# Fitting a nanobody to a patch of aromatic and charged side chains

How do you cover a greasy patch that has charges for neighbors? That was the problem posed by our target, a protein from Actinomycetes annotated as polyketide cyclase / dehydrase and lipid transport. At this site, its strands carry phenylalanines and a leucine along with arginines and an aspartate. A binder has to shield the hydrocarbon from water without stranding the charges.

Here is the target: MVSTLADALPAAEFTEFHDIVIDAPAADVWAALSATTWADLWLTRPLVILRGLRPAKPDTTRGLLEGGPVVPLYREPGRYIAGGRIARPWKPRPELGPAVATLDDLAAPVTGSWLKYGMDFRLHDLPGGRTRLSTFTLCQPTDEAARRAFGRYWRLIRPFSGLIRRDILHAVARRVQMSLGPGSHPVR

And here is the starting nanobody: QVQLQESGGGTVQPGGSLKLSCSAAPERSSGILIMGWFRQAPGQEREFVAGIKKVGGKTYYADSVKGRFTISRDNAMNAVYLQMNSVKAEDTAVYYCAAIDTYIDDPDEEDFDYWGQGTQVTVSS

This is the structural model for those sequences.
Amino acid sequence: MVSTLADALPAAEFTEFHDIVIDAPAADVWAALSATTWADLWLTRPLVILRGLRPAKPDTTRGLLEGGPVVPLYREPGRYIAGGRIARPWKPRPELGPAVATLDDLAAPVTGSWLKYGMDFRLHDLPGGRTRLSTFTLCQPTDEAARRAFGRYWRLIRPFSGLIRRDILHAVARRVQMSLGPGSHPVR
Amino acid sequence: QVQLQESGGGTVQPGGSLKLSCSAAPERSSGILIMGWFRQAPGQEREFVAGIKKVGGKTYYADSVKGRFTISRDNAMNAVYLQMNSVKAEDTAVYYCAAIDTYIDDPDEEDFDYWGQGTQVTVSS
């Protein structure tokens, strides 16, 4: 049973990792993460990363793994959540591959030139009632043709993808701040 | 928070082989993305031996062990192994397993946040 995105996509060649420290317990961060939507982003257009899975107007009122480029594949409540999909996002009209519902589905062999990709969120307990929230994006081409096609596309979009990922983490942090009680204050 | 446990240390004759193992406690190991081995001989500074990324499988070796040591990992066990072949007297050291729960292209010793207690390897005739 595959239980992490990294275990599902161990050969991912195109990756990015981001994190943020939030001055709140993991339970509060998990609640904020679960409530964060694509509409909460301040700095970037969610559609840059979603262009391959449009509709023209995505449902930005839904959670990060439901209204965007991936579908939910795994969760460990209070700790970890992962989503993913199989597609050809580099095409002008991106093509969806075989449907996936679990990390095992994502890991399974697939016929044809596709990109297997996903993103996850993990909470790490820190001393002093703080939490480190991390997100790992993994993109694994299924063959050399997909690797070349996606690789050219990735180099173009990588800076924007990084901005979107950081924007997501800050959106979660802002939501935690809005829910803090009177005795909870940010630590510099 | 992540606790690393080494095993497999012991005494081996020159030219012999030994396999070291390292695993993280099960409940915290899923977040580890890079693992490696360091060693420290008496009176010397700790030095890098080998490292491996969980994703992509890229491996790194110190020049002193290239061709003799092989690092590998087990996805199911979230464990890392160091196969030591053709061992020499200068390989005698305490070997430490180390890990990072961030993803870094060229990790240095300072990037490793989690360390095991070490296992002794002694090469003696």

All the structures and outcomes you will see were computed, by predicting each complex and evaluating its interface, and none was measured. Numbering runs sequentially along each chain, with no antibody scheme.

In the starting model, the binder's CDR1 offered Ser30, hydrogen-bonded to target Arg122, and Leu33, resting on target Phe17 and Phe136. In CDR2, Lys54 formed a salt bridge with target Asp7, Val55 sat among nonpolar side chains, and Gly56 bonded to the backbone of target Pro10. In CDR3, Asp101 paired with target Arg132, Thr102 touched Phe17, and Tyr103 lay against both phenylalanines. This design was our first running best.

## S30Y/L33V/D101M

We began with S30Y/L33V/D101M, which underperformed badly in silico and gave no reliable pose. Tyrosine replaced the small serine that had bonded to target Arg122, valine shortened the binder's reach toward the phenylalanines, and methionine could not keep the salt bridge to target Arg132. Any of these might have been responsible.

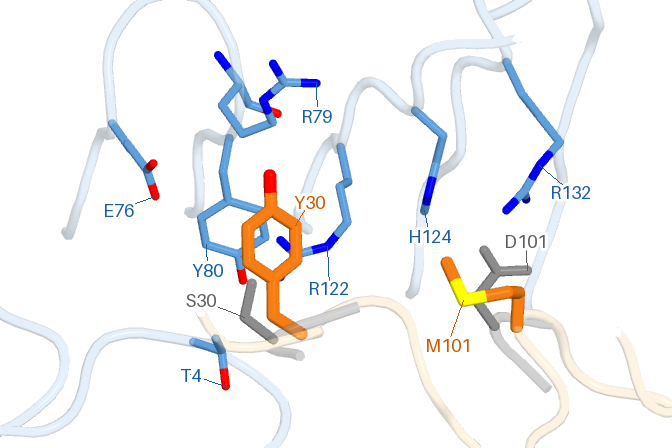
S30Y and D101M laid onto the earlier pose near target Arg122, His124 and Arg132, with old side chains in gray, new ones in orange and target residues in blue. In every panel, a dashed line is a polar contact in that particular model; the text goes by what most predictions agree on, which may be fewer bonds.

## R28Y/V55F/Y103W

R28Y/V55F/Y103W was a far poorer predicted binder, and its placement was uncertain. Binder Arg28 had made no lasting contact, while Val55 and Tyr103 had both leaned on target Phe136. Enlarging both may have crowded that surface, but this variant could not separate the changes.

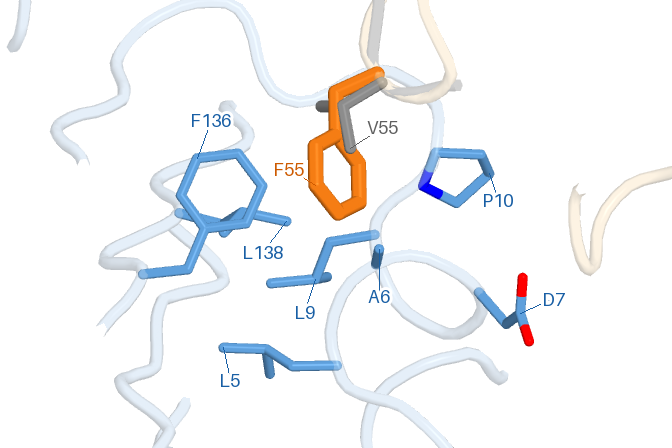
V55F superimposed on the earlier pose, among target Ala6, Phe136 and Leu138.

## L33F/G56K/T102E

With L33F/G56K/T102E, the modelled interface deteriorated sharply, leaving no trustworthy arrangement. The variant put a larger ring and a carboxylate where the binder had touched target Phe17. It also replaced the glycine bonded to target Pro10, and glycine can adopt backbone angles that lysine finds costly.

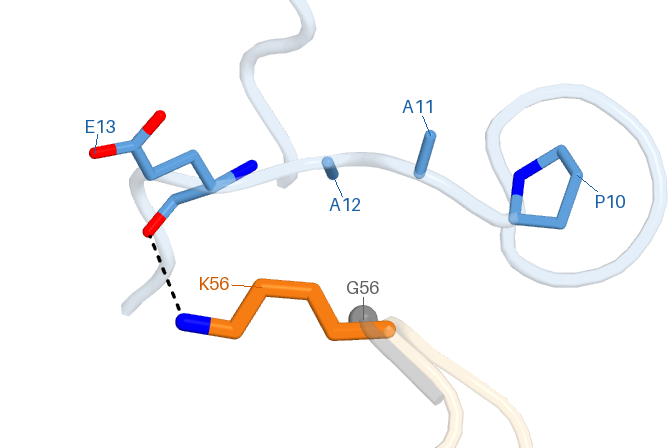
G56K beside target Pro10, Ala11 and Ala12.

## Y103I

On its own, Y103I came out about level by the score. Isoleucine packed against target Phe17 and Phe136, as tyrosine had, and binder Ser29 picked up hydrogen bonds to target Glu76 and Arg122. Apparently a substantial aliphatic group could stand in for the ring. With no clear gain, we kept Tyr103.

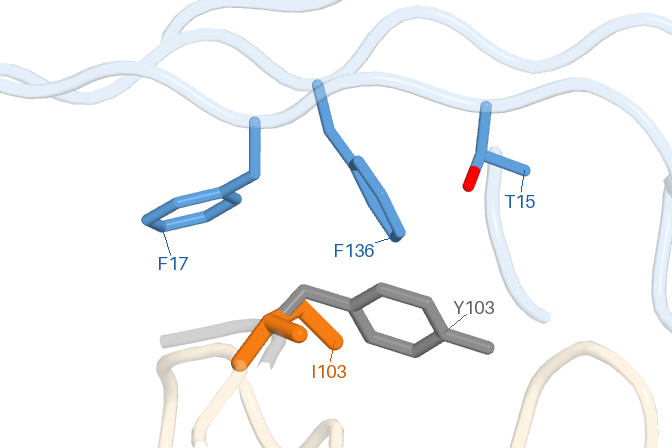
Y103I next to target Thr15, Phe17 and Phe136.

## R28N/S30N/K54G

R28N/S30N/K54G was predicted to destabilize the complex severely, and no dependable pose emerged. Glycine removed the side chain that had packed on target Ala6 and paired with Asp7, while asparagine altered the binder's partner for Arg122. The lost salt bridge was a plausible cause, though it was not tested alone.

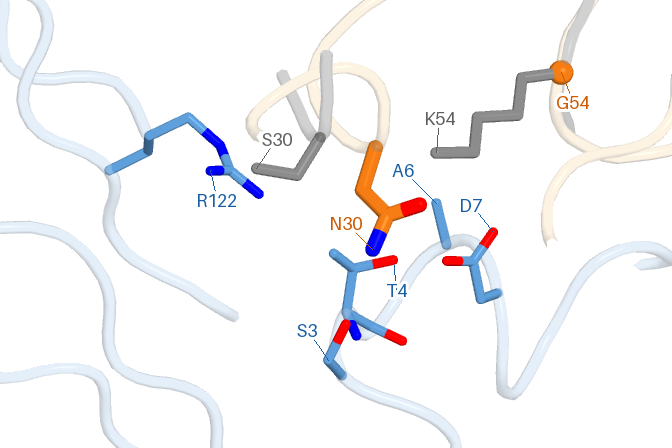
S30N and K54G placed on the earlier pose, near target Ala6, Asp7 and Arg122.

## Y103G

Y103G was markedly inferior by the score, with no convincing docking. Compare it with isoleucine, which had kept hydrocarbon against target Phe17 and Phe136. Glycine offered them no side chain and probably loosened the loop as well. This single change suggested that position 103 needed nonpolar bulk.

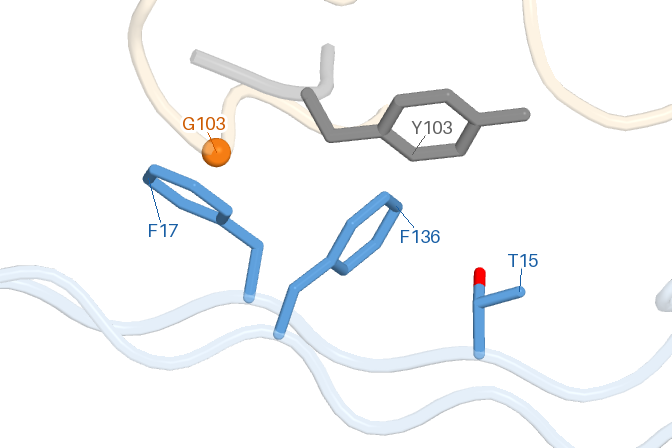
Y103G overlaid on the earlier pose, facing target Thr15, Phe17 and Phe136.

## L33D/V55Y/D101S

The modelled interface deteriorated greatly with L33D/V55Y/D101S, and the binder's position became doubtful. Aspartate brought a charge to where leucine had covered the target's phenylalanines, tyrosine needed more room than valine, and serine gave up the charge pairing with target Arg132. Each was a reasonable suspect.

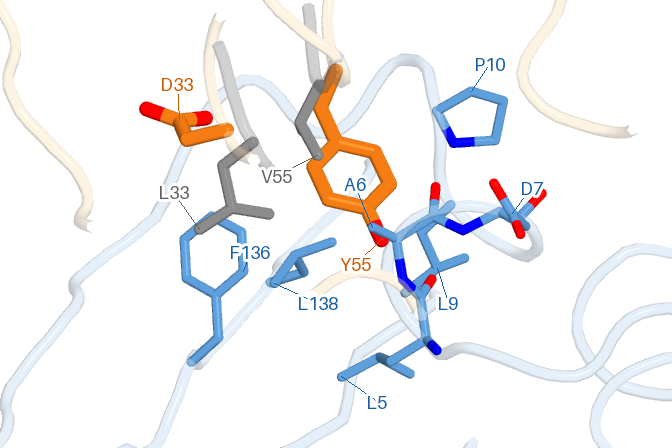
V55Y and L33D mapped onto the earlier pose, near target Ala6, Phe136 and Leu138.

## L33H/G57M/Y103F

L33H/G57M/Y103F underperformed by a wide margin in silico and yielded no credible pose. Histidine made the binder more polar opposite target Phe17 and Phe136, and methionine replaced a glycine with no persistent contact. Phenylalanine merely dropped the tyrosine hydroxyl, so it seemed the least likely cause, but that remained an inference.

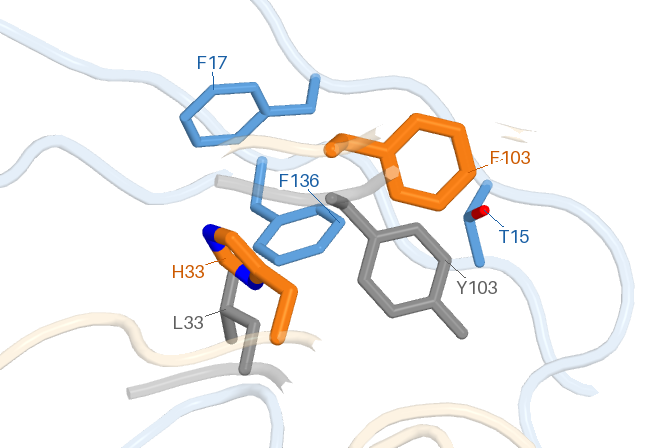
Y103F and L33H by target Thr15, Phe17 and Phe136.

## I32L/K54R/T102P

For I32L/K54R/T102P, we got a much poorer predicted binder that could not be placed with confidence. Binder Ile32 had lacked a stable contact, and arginine preserved the positive charge facing target Asp7, though in a different shape. Proline, replacing the threonine on target Phe17, may have distorted CDR3.

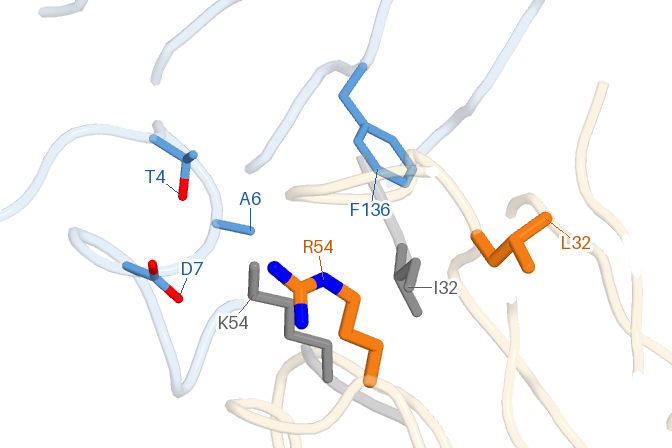
K54R and I32L near target Thr4, Ala6, Asp7 and Phe136.

## K53L

K53L alone was predicted to destabilize the complex strongly, leaving the pose unresolved. Binder Lys53 had not consistently touched the target, so the contacts did not explain this. Perhaps it helped shape the binder's own loops.

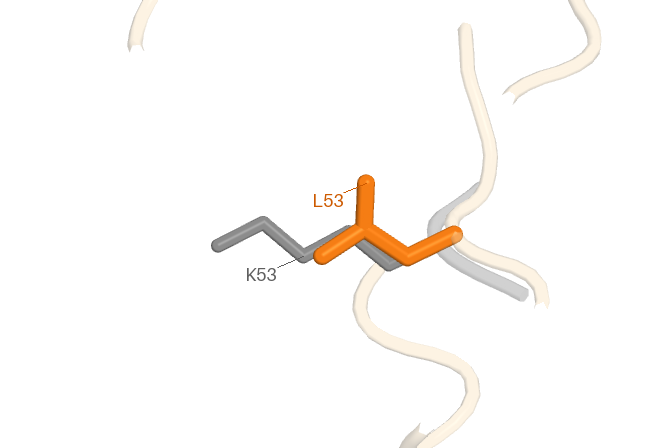
K53L, with no target residue close enough to be drawn.

## G31S/D101G/T102N

By the score, G31S/D101G/T102N was far inferior, and it lacked a reliable geometry. Binder Gly31 had only grazed target Arg122. The other changes removed the side chain that had met target His124 and Arg132, and put a more polar amide beside Phe17. Again, we could not single one out.

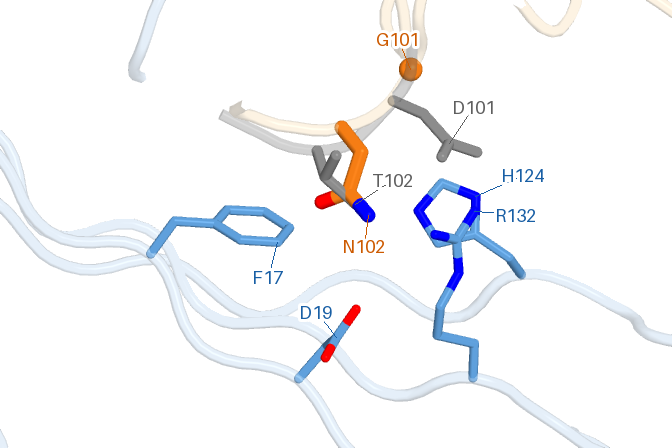
T102N and D101G near target Phe17, His124 and Arg132.

## V55L

V55L underperformed heavily in silico, with no well-defined complex. Valine had nestled among target Ala6, Ala12, Phe136 and Leu138. Leucine is just as nonpolar, but it is longer and branches farther from the backbone, so shape was the likely problem. That reading also fitted the variants carrying phenylalanine or tyrosine here.

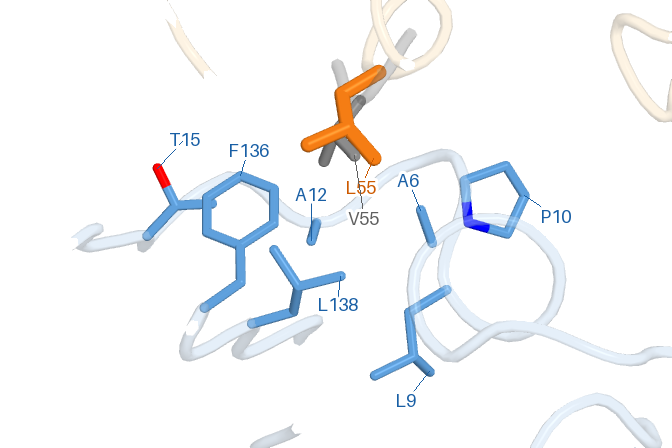
V55L surrounded by target Ala6, Ala12, Phe136 and Leu138.

## R28G/K54M/D101L

R28G/K54M/D101L made a much poorer predicted binder, its orientation left in doubt. Besides removing an arginine that had no firm contact, it neutralized the binder's partners for target Asp7 and Arg132. Methionine and leucine might still pack, but neither can form a salt bridge.

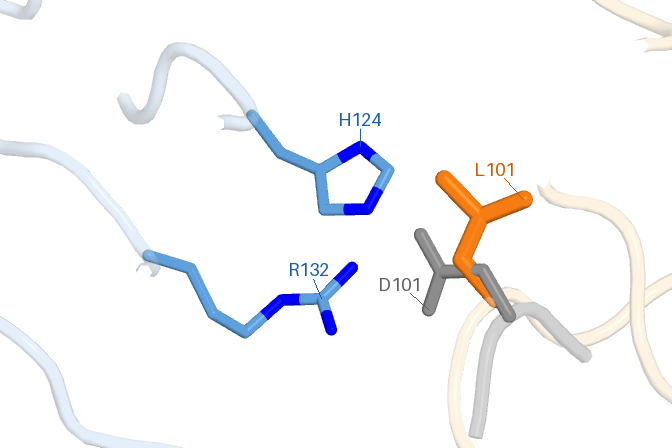
D101L beside target His124 and Arg132.

## Y103W

With Y103W by itself, the modelled interface improved. Tryptophan kept the packing on target Phe17 and Phe136 and added a hydrogen bond to Thr15. An indole combines a broad nonpolar face with an NH donor, which plausibly suited phenylalanines bordered by a threonine.

Recall that this same change appeared in R28Y/V55F/Y103W. That loss now pointed to its companions or to the combination, with V55F especially suspect after V55L. We carried Y103W forward as the running best.

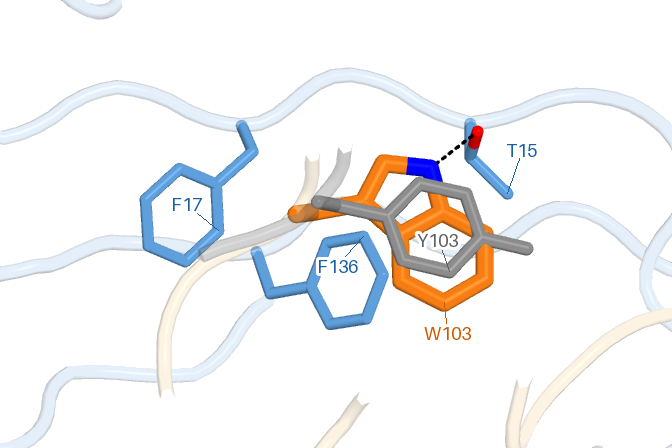
Y103W alongside target Thr15, Phe17 and Phe136.

## S29A/G31F/T102R

Added to the tryptophan design, S29A/G31F/T102R outperformed it in silico. Where binder Gly31 had just brushed target Arg122, phenylalanine packed against Thr4, Tyr80 and Arg122, and an aromatic face is a natural partner for both tyrosine and arginine. Binder Arg102 kept threonine's contact with target Phe17, although it came near the like charge of Arg132. Position 29 made no sustained contact before or after.

The neighbors rearranged too. Binder Asp101 gained a salt bridge to target Arg122 and lost a hydrogen bond to His124. Binder Ser30 lost its bond to Arg122, Leu33 left Phe17, and Arg28 approached the positive Arg122. The new ring was an attractive explanation for the net gain, but no variant isolated it. All three changes were carried forward.

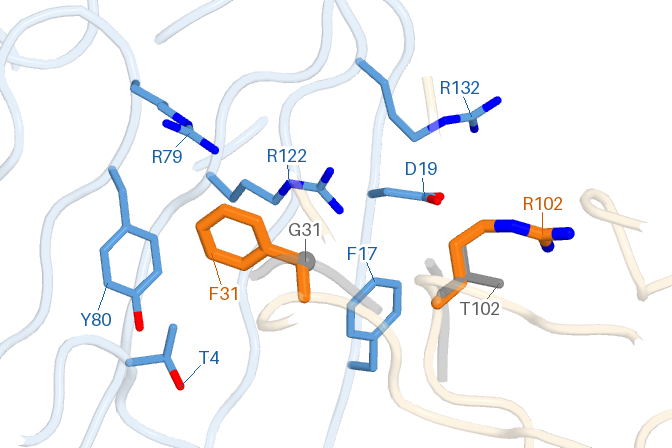
T102R and G31F amid target Thr4, Phe17, Tyr80, Arg122 and Arg132.

## The design with S29A/G31F/T102R/Y103W

The best design overall combined these four changes. It was a far better predicted binder than the start, and its interface was modelled with confidence.

Its sequence was: QVQLQESGGGTVQPGGSLKLSCSAAPERASFILIMGWFRQAPGQEREFVAGIKKVGGKTYYADSVKGRFTISRDNAMNAVYLQMNSVKAEDTAVYYCAAIDRWIDDPDEEDFDYWGQGTQVTVSS

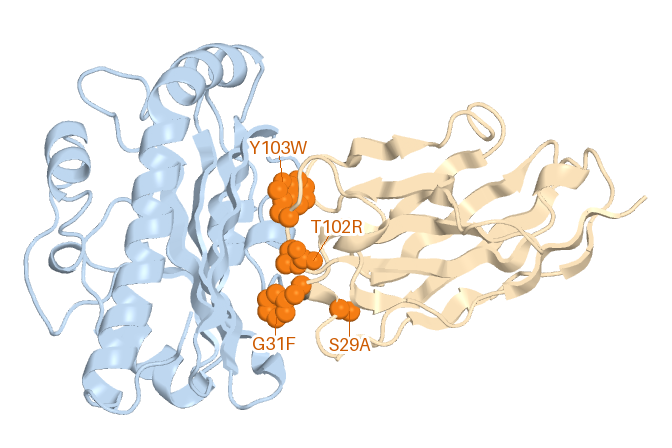
The whole final complex, with the target in pale blue, the binder in pale orange and the side chains that differ from the start as orange spheres.

## What this target wants

So what do the predictions favor? Over target Phe17 and Phe136, they favor a large nonpolar side chain at binder position 103, with tryptophan, which also bonded to Thr15, the best of those tried. At position 55, they favor compact valine against target Ala6, Ala12 and Leu138. The best model also placed binder Phe31 on target Tyr80 and Arg122, with Leu33 on Phe136 and Arg102 on Phe17.

Around that packing, the predictions favor keeping binder Lys54 for target Asp7, Gly56 for the backbone of Pro10, and Asp101 for a target arginine, ultimately Arg122. These positions were only changed in groups, so their individual importance is less certain.

The clearest things to avoid are stripping the side chain from position 103, enlarging position 55, and assuming that a residue like binder Lys53 is free to change because it makes no contact. Finally, binder Arg28 remained near target Arg79 and Arg122, and Arg102 near Arg132. The best model tolerated these like charges, but nothing showed that they helped.